Shaping a nanobody against a bacterial ABC transporter protein

The target is an ABC transporter ATP-binding protein from Gammaproteobacteria, possibly just one domain of it.

Target sequence: MKKIINHTLLMFLLFVSKSSFAADTYISGKLVDITSVQQGLLIRIEGYQVPTTCPNPHNWGWMLIPEENKTMISVALAMWTQGKTNATIYTSGTKSGFCQVEQYDPHH

The binder is a nanobody, with the starting sequence: QVQLQESGGGLVQAGGSLRLSCVASGRTISTDANVWFRQAPGKERKFVAAIIGGSPSYAESVKGRFTISRDNAKNTVHLQMNSLKPEDTAVYYCHSEDFNTDPEYWGKGTQVTVSS

Here is the predicted structure of the unmutated complex.
Amino acid sequence: MKKIINHTLLMFLLFVSKSSFAADTYISGKLVDITSVQQGLLIRIEGYQVPTTCPNPHNWGWMLIPEENKTMISVALAMWTQGKTNATIYTSGTKSGFCQVEQYDPHH
Amino acid sequence: QVQLQESGGGLVQAGGSLRLSCVASGRTISTDANVWFRQAPGKERKFVAAIIGGSPSYAESVKGRFTISRDNAKNTVHLQMNSLKPEDTAVYYCHSEDFNTDPEYWGKGTQVTVSS
């Protein structure tokens, strides 16, 4: 009886320690640049950082809202033109060598 | 086929300026990432500057001194290099990436030598 309880506690502690290394798929910051390309809208935040799961070649900081995600592009542009550029940017996978934006969540 | 040809390199005294040009043929470069790299003897190739759309990015060592630009009508990328230092001595390479293809395109390079 006591051996089983101690084994379960040790297994639980090992699981807790592994969860501390989860990579972030999002980043929060202030949008400072946008540019449109054939594949969609490129955005980057102050400091040119990206989520830790993303490629960031040359530290240029670009993330892609794919062109088919027109509602998300429209939200980003609407907030951009109003100067309300603080946001959390959620990413999933890559497209055309950029981290692909899954959700653009403005904060103001 | 796609070819990139650099020009404008040479020998210049420290504090001087050079303007590099990269003329592309075989494709329109306005939809690419256009990048300058440099390689000093015995060193790895290093990023210098890039332009996507109208948005430039610079290596910290060249910020404020170098300006990248693109002339879409001439299918040409430029690198204006001001306040040159001996540390800028390298072969400068033009690089172009089509976002939709695997092959990268590289120029042959142009030598820049900055004397003290």

Residues are numbered sequentially along each chain, not by an antibody scheme. The target's site combines strands, carrying Thr35, Val37, Leu42, Arg44 and Phe98, with loops, carrying Gln38, Gln39, His58, Trp60, Trp62 and Ser96. All structures are computed, and each outcome reflects how a prediction model scores the interface, not a measurement. Every step mutates the baseline, the best nanobody so far.

1. What does Gly54Ala + Ser57Thr do in CDR2? Result: The modelled interaction gets stronger, and this becomes the baseline. Thr57 keeps serine's hydrogen bond to target Arg44 and adds packing on target Trp60, plausibly through its extra methyl group. Position 54 only grazes target Thr35 before and after, though its contribution cannot be separated.

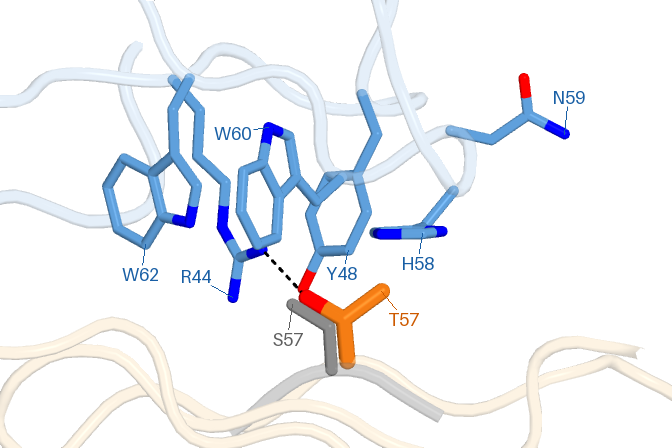
Ser57Thr near target Arg44 and Trp60, with the old side chain in gray, the new one in orange and target residues in blue. Here and below, any dashes link polar atoms that lie close in one sampled model; the text goes by what most predictions agree on, which may be fewer bonds.

2. How does Ala33Met + Gly53His + Ser55Glu + Phe99His fare? Result: It is far inferior by the score, with no reliable placement on the target. In the baseline, the binder's Ala33, Ser55 and Phe99 rest on target Trp60, Trp62 and Phe98 respectively. Larger or more polar side chains may suit these aromatic surfaces poorly, but no single mutation can be blamed.

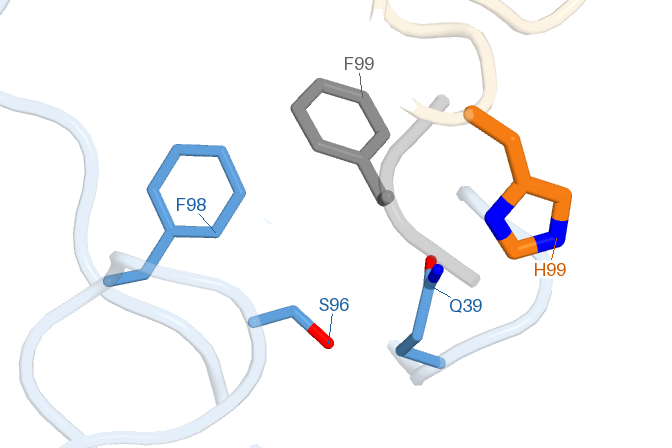
Phe99His, laid onto the baseline pose, near target Gln39, Ser96 and Phe98.

3. What follows from Ile52Val + Phe99Leu? Result: The pair is predicted to be advantageous and is carried forward. Val52 in CDR2 stays on target Trp60 and Trp62 while giving up Leu42 and Phe98. Leu99 in CDR3 keeps target Phe98 and trades packing on Gln39 for a backbone hydrogen bond to Ser96. The binder's Thr31 now reaches target Gln38, and its Ala54 and Ser55 engage target Thr35, suggesting that smaller hydrophobic side chains let the loops settle closer.

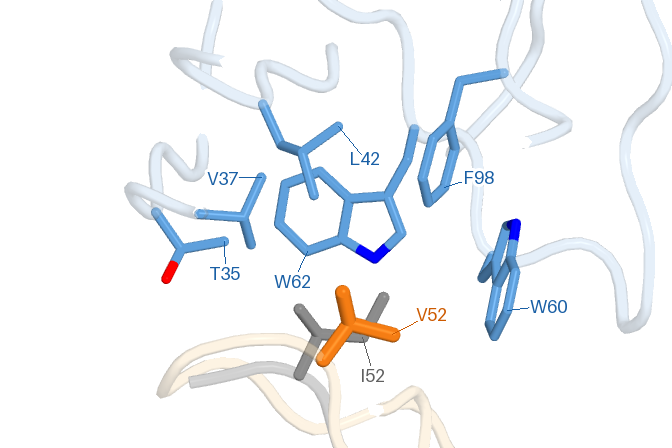
Ile52Val among target Leu42, Trp60, Trp62 and Phe98.

4. What about Thr31Tyr + Ala54Leu + Leu99Thr + Asn100Asp? Result: The modelled interaction gets weaker. Positions 31 and 54 keep their contacts, and Thr99 even adds a hydrogen bond to target Gln39. Asp100, however, exchanges hydrogen bonds with target Gln38 and Gln39 for one with Ser96. That exchange, or a less hydrophobic partner for target Phe98, may be the cost.

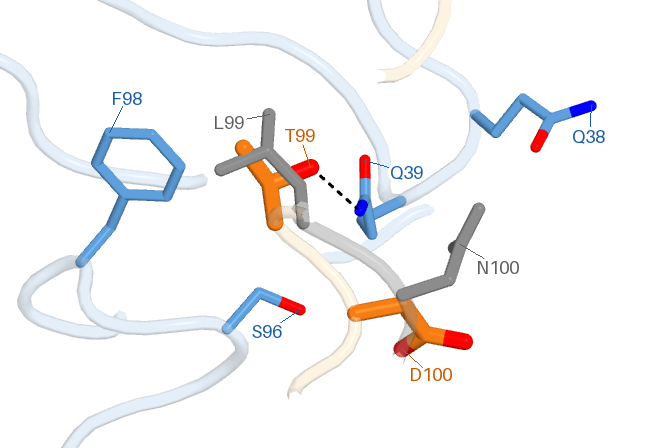
Leu99Thr + Asn100Asp near target Gln38, Gln39, Ser96 and Phe98.

5. How does Ala33Gly + Ala54Gly + Thr57Ser + Asn100Asp compare? Result: It is predicted to be severely damaging, and the pose shifts. The binder's Gly33 loses target Trp60, Ser57 keeps its bond to target Arg44 but loses Tyr48 and Trp60, and Asp100 holds target Gln39 but not Gln38. Removing two small supports from the tryptophan at once is a plausible cause.

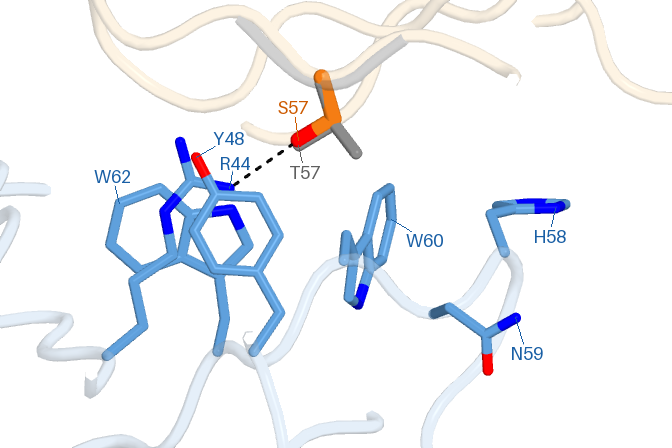
Thr57Ser near target Arg44, Tyr48 and Trp60.

6. What happens with Ala54Leu + Leu99Glu? Result: The variant is much inferior by the score and has no dependable pose. Leu54 was compatible with docking in step 4, so suspicion falls on Glu99, which brings a charge to where leucine lay against target Phe98.

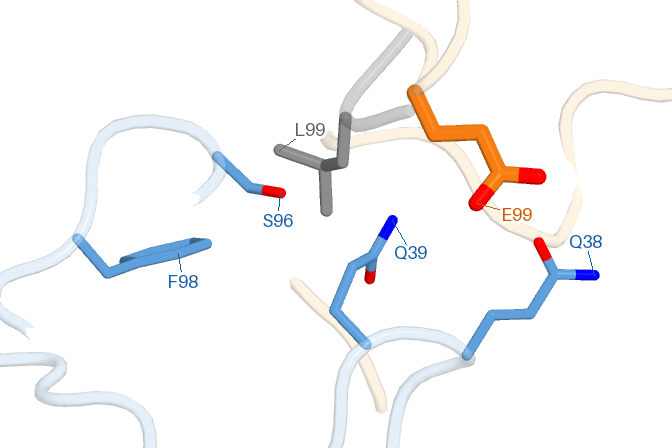
Leu99Glu, laid onto the baseline pose, near target Gln39, Ser96 and Phe98.

7. What is the effect of Ala33Gly + Val52Trp? Result: The modelled interaction gets much weaker, and the model cannot place the nanobody with confidence. Both original residues touch target Trp60. Glycine removes a supporting methyl group, while tryptophan probably overfills the space valine occupies beside target Trp62.

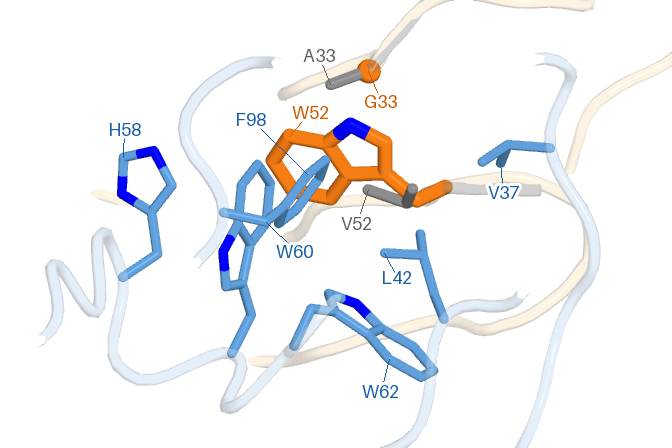
Val52Trp + Ala33Gly, laid onto the baseline pose, near target Trp60 and Trp62.

8. Where does Thr28Ser + Thr31Asp + Asp102Glu + Pro103Glu lead? Result: It is superior by the score and becomes the baseline. In CDR1, Asp31 keeps the packing on target Gln38 and adds hydrogen bonds to that residue's backbone and to Gln39, as suits a carboxylate among amides. The longer Glu102 reaches target Ser96, and Leu99 gains packing on target Val37 and Ser96. Positions 28 and 103 make no lasting contact before or after. The credit belongs to the set.

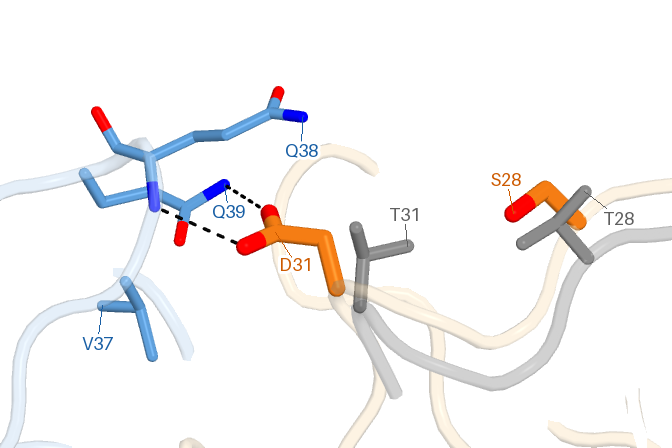
Thr31Asp + Thr28Ser near target Val37, Gln38 and Gln39.

9. What does Val52Ile + Leu99Tyr bring? Result: The pair is predicted to be strongly damaging. Ile52 keeps target Trp60 and gains Phe98, but loses Leu42 and Trp62. Tyr99 packs on target Gln39 in place of Ser96. The binder's Asp31 bonds differently to target Gln38 and releases Gln39, and Glu102 leaves target Ser96. This roughly reverses step 3, again suggesting that extra bulk disturbs the fit.

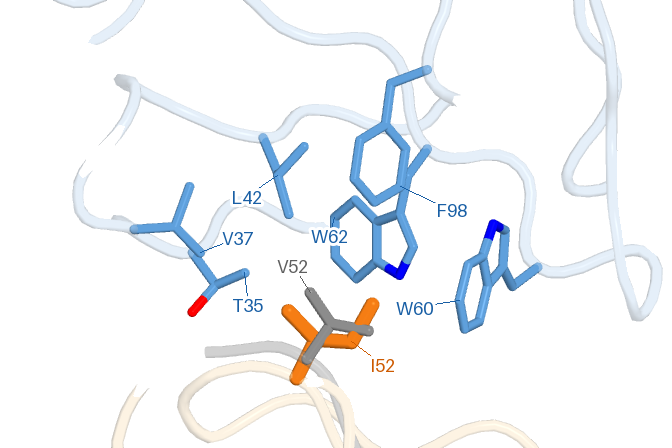
Val52Ile among target Leu42, Trp60, Trp62 and Phe98.

10. How does Asp31Leu + Gly53Tyr + Ser55Tyr + Pro56Ala turn out? Result: It is far inferior by the score, and no credible complex emerges. Leucine cannot make aspartate's side-chain hydrogen bonds, and losing proline may loosen the backbone that bonds to target Arg44. The two tyrosines replace small residues near target Thr35 and could crowd that strand.

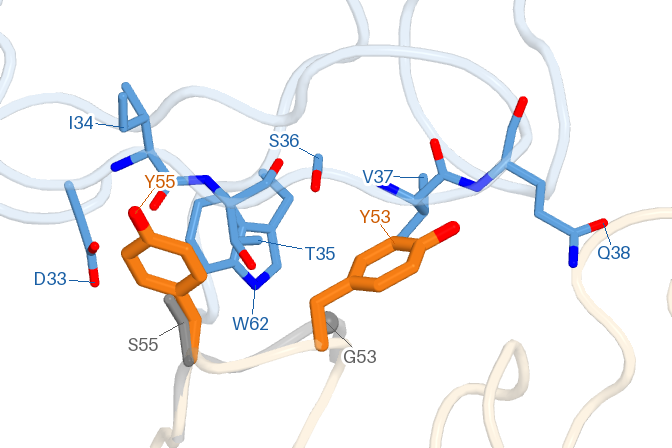
Ser55Tyr + Gly53Tyr, laid onto the baseline pose, near target Thr35, Ser36, Val37 and Trp62.

11. What comes of Val52Asp + Ala54Leu? Result: The modelled interaction gets far weaker, leaving the pose uncertain. Val52 sits among target Leu42, Trp60 and Trp62. Aspartate is similar in size, but burying its charge among those hydrophobic groups is likely to be costly.

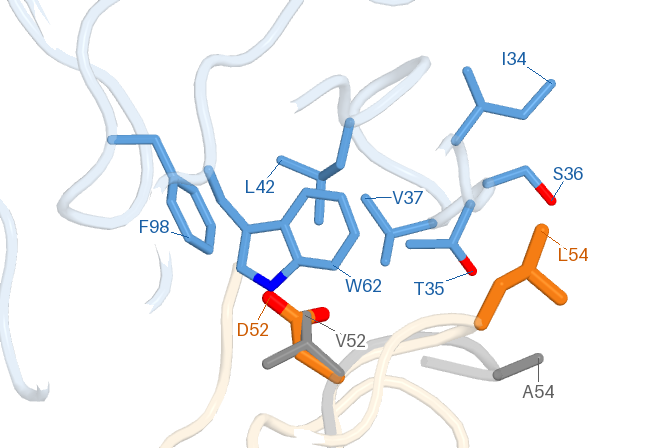
Val52Asp + Ala54Leu, laid onto the baseline pose, near target Thr35, Leu42 and Trp62.

12. What does Ala33Arg + Ser55His change? Result: It is predicted to be very damaging. The binder's Arg33 still touches target Trp60, and His55 gains hydrogen bonds to target Asp33 and the backbone of Ile34. But the pose moves, and the binder's Asp31 loses target Gln38 and Gln39 altogether. The larger side chains seem to fit only by displacing the nanobody.

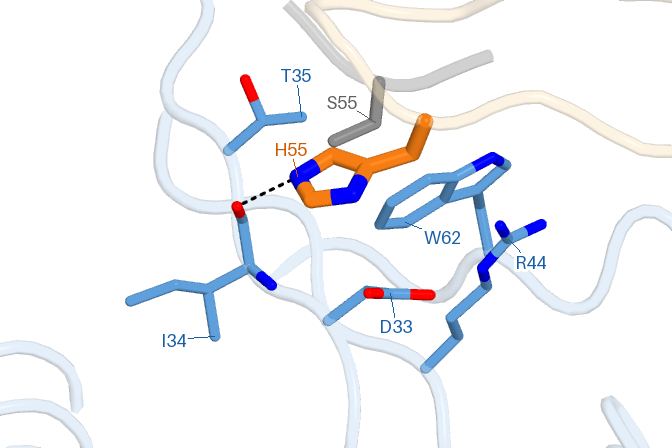
Ser55His near target Asp33, Ile34, Thr35 and Trp62.

13. And Val52Tyr + Ser55Asn? Result: The pair is markedly inferior by the score, without a trustworthy pose. Both original residues lie against target Trp62, and both replacements are larger. As in step 7, an aromatic ring at position 52 may simply lack room.

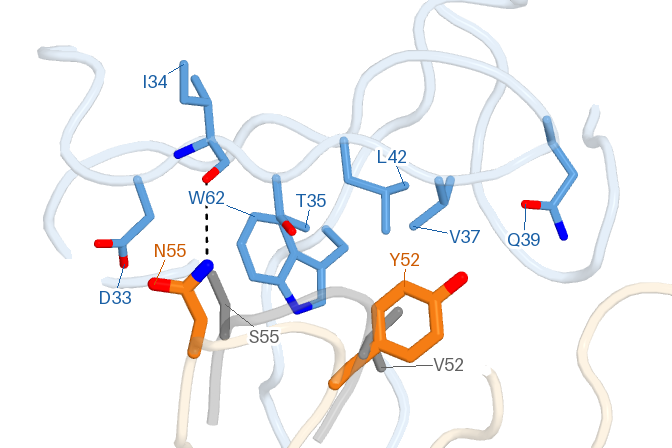
Val52Tyr + Ser55Asn near target Thr35, Leu42 and Trp62.

14. How does Val52Arg + Leu99Gln perform? Result: The modelled interaction gets much weaker, and no convincing docking remains. A charged and a polar side chain replace the two that cover target Leu42, Trp60, Trp62, Val37 and Phe98. That nonpolar surface probably cannot repay them for leaving water.

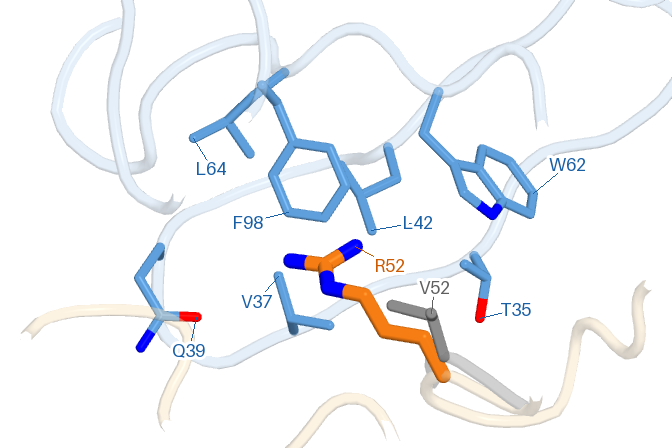
Val52Arg, laid onto the baseline pose, near target Leu42, Trp62 and Phe98.

15. What does Ser55Val + Leu99Tyr yield? Result: It is predicted to be highly damaging. Val55 keeps target Thr35 and Trp62 and adds target Asp33, while Tyr99 stays on target Val37 and Phe98 but stops packing on Ser96. The binder's Asp31 loses its hydrogen bonds, although Asn100 and Glu102 gain others. These contacts do not clearly explain so large a drop.

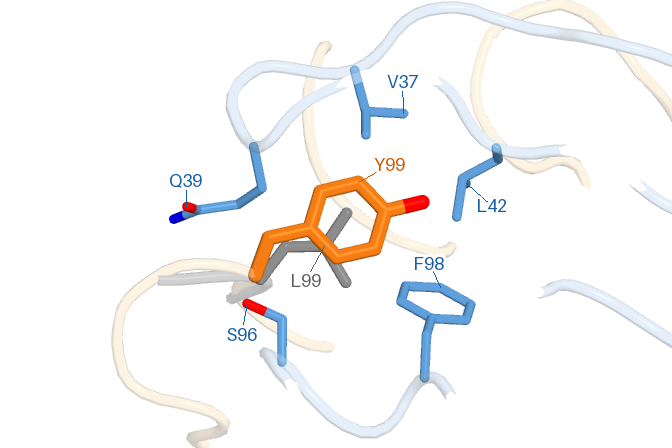
Leu99Tyr near target Val37, Ser96 and Phe98.

16. What happens with Pro56Gly + Leu99Ile? Result: The variant is inferior by the score. Gly56 keeps the backbone bond to target Arg44. Ile99 keeps target Val37 and Phe98 and touches Gln39, but loses Ser96, hydrogen bond included. Glu102 also leaves target Ser96, and Asp31 releases target Gln39. Isoleucine's branching close to the backbone may fit less well, or glycine may make CDR2 too flexible.

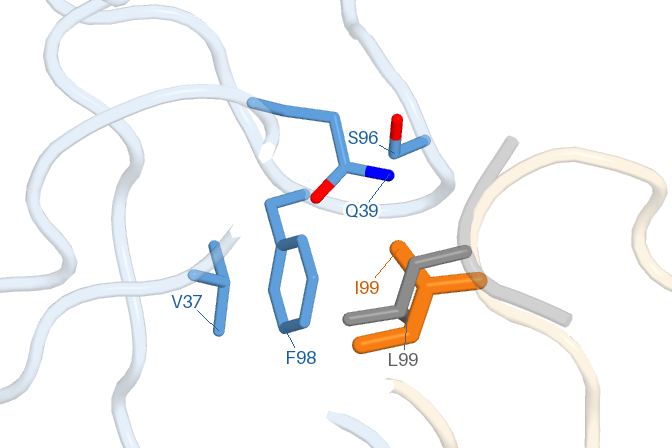
Leu99Ile near target Val37, Gln39, Ser96 and Phe98.

17. What about Ala54Val + Leu99Trp? Result: The modelled interaction gets far weaker. Val54 retains the backbone bond to target Thr35. Trp99 reaches target Gln39 and Leu42 but abandons Ser96, as does Glu102, and Asp31's hydrogen bonds rearrange. The large ring appears to gain reach at the expense of CDR3's hold on the Ser96 loop.

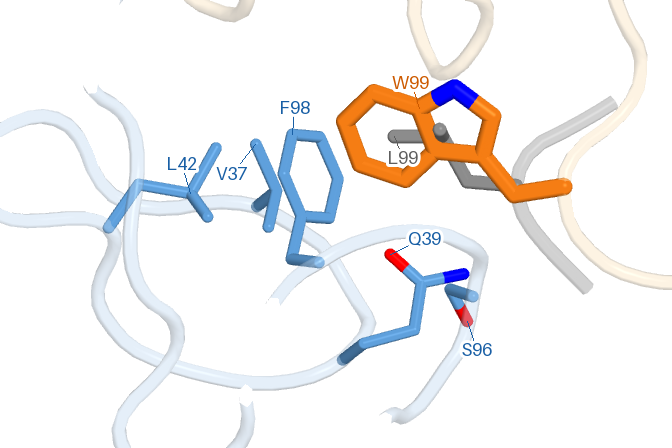
Leu99Trp near target Val37, Gln39, Leu42, Ser96 and Phe98.

18. How does Asp31Tyr + Glu97Asn fare? Result: The pair is predicted to be tolerated, with about the same score, and the baseline stays. Tyr31 packs on target Gln38 without aspartate's hydrogen bonds, and position 97 loses only a glancing contact with target Ser96. Those bonds therefore seem replaceable, so their loss alone is unlikely to explain the earlier declines.

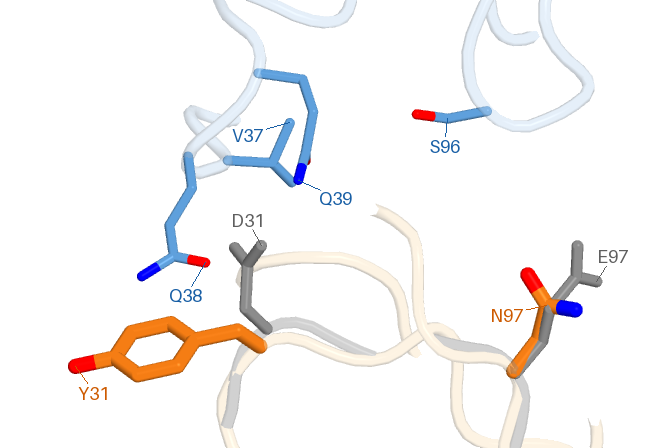
Asp31Tyr + Glu97Asn near target Gln38, Gln39 and Ser96.

19. What does Ser55Arg + Leu99Tyr do? Result: It is inferior by the score. Arg55 keeps target Thr35 and Trp62, adding a salt bridge to target Asp33 and a hydrogen bond to the backbone of Ile34. Tyr99 again stops packing on target Ser96, as does Glu102. The drop is smaller than in step 15, which differs only at position 55, so arginine outperforms valine in this setting, perhaps through the salt bridge.

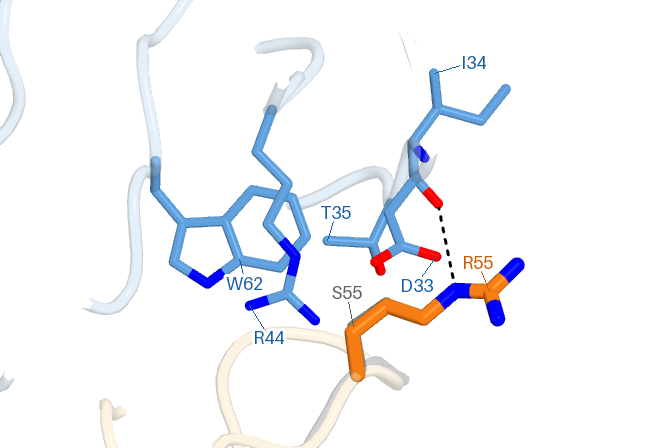
Ser55Arg near target Asp33, Ile34, Thr35 and Trp62.

The best design overall is the step 8 baseline, which also carries the mutations of steps 1 and 3. It is far superior to the start by the score, and its interface is predicted with confidence.

Final sequence: QVQLQESGGGLVQAGGSLRLSCVASGRSISDDANVWFRQAPGKERKFVAAIVGASPTYAESVKGRFTISRDNAKNTVHLQMNSLKPEDTAVYYCHSEDLNTEEEYWGKGTQVTVSS

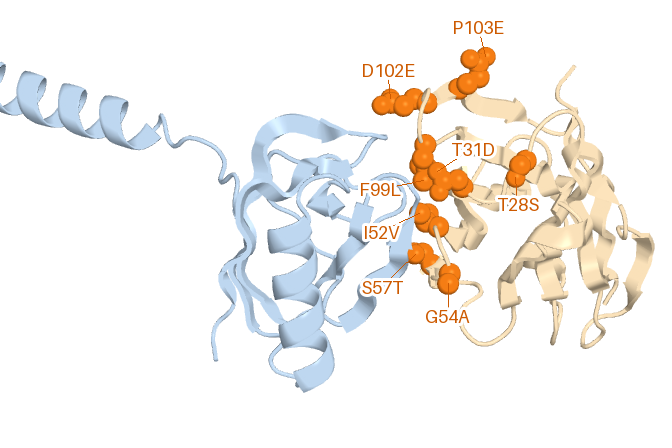
The final complex, with the target in pale blue, the binder in pale orange and side chains that differ from the start as orange spheres.

What does this target want from a binder? The predictions favor compact hydrophobic side chains at the center: Val52 against target Leu42, Trp60 and Trp62, and Leu99 against target Val37 and Phe98, with its backbone bonded to target Ser96. The binder's Ala33, Ala50 and Thr57 cover target Trp60, while framework Phe37 and Phe47 meet target His58.

Around this core, the predictions favor a closely fitting CDR2, with Ala54 and Ser55 at target Thr35, and Pro56 and Thr57 bonded to target Arg44. At the polar rim, Asn100 bonds to target Gln39 and Glu102 touches target Ser96, while position 31 can meet target Gln38 with aspartate or tyrosine.

The predictions argue against charges or added bulk at binder positions 52 and 99, and against replacing the binder's Ala33. Because mutations always came in groups, these preferences are inferred from recurring patterns, and whether any design really binds remains untested.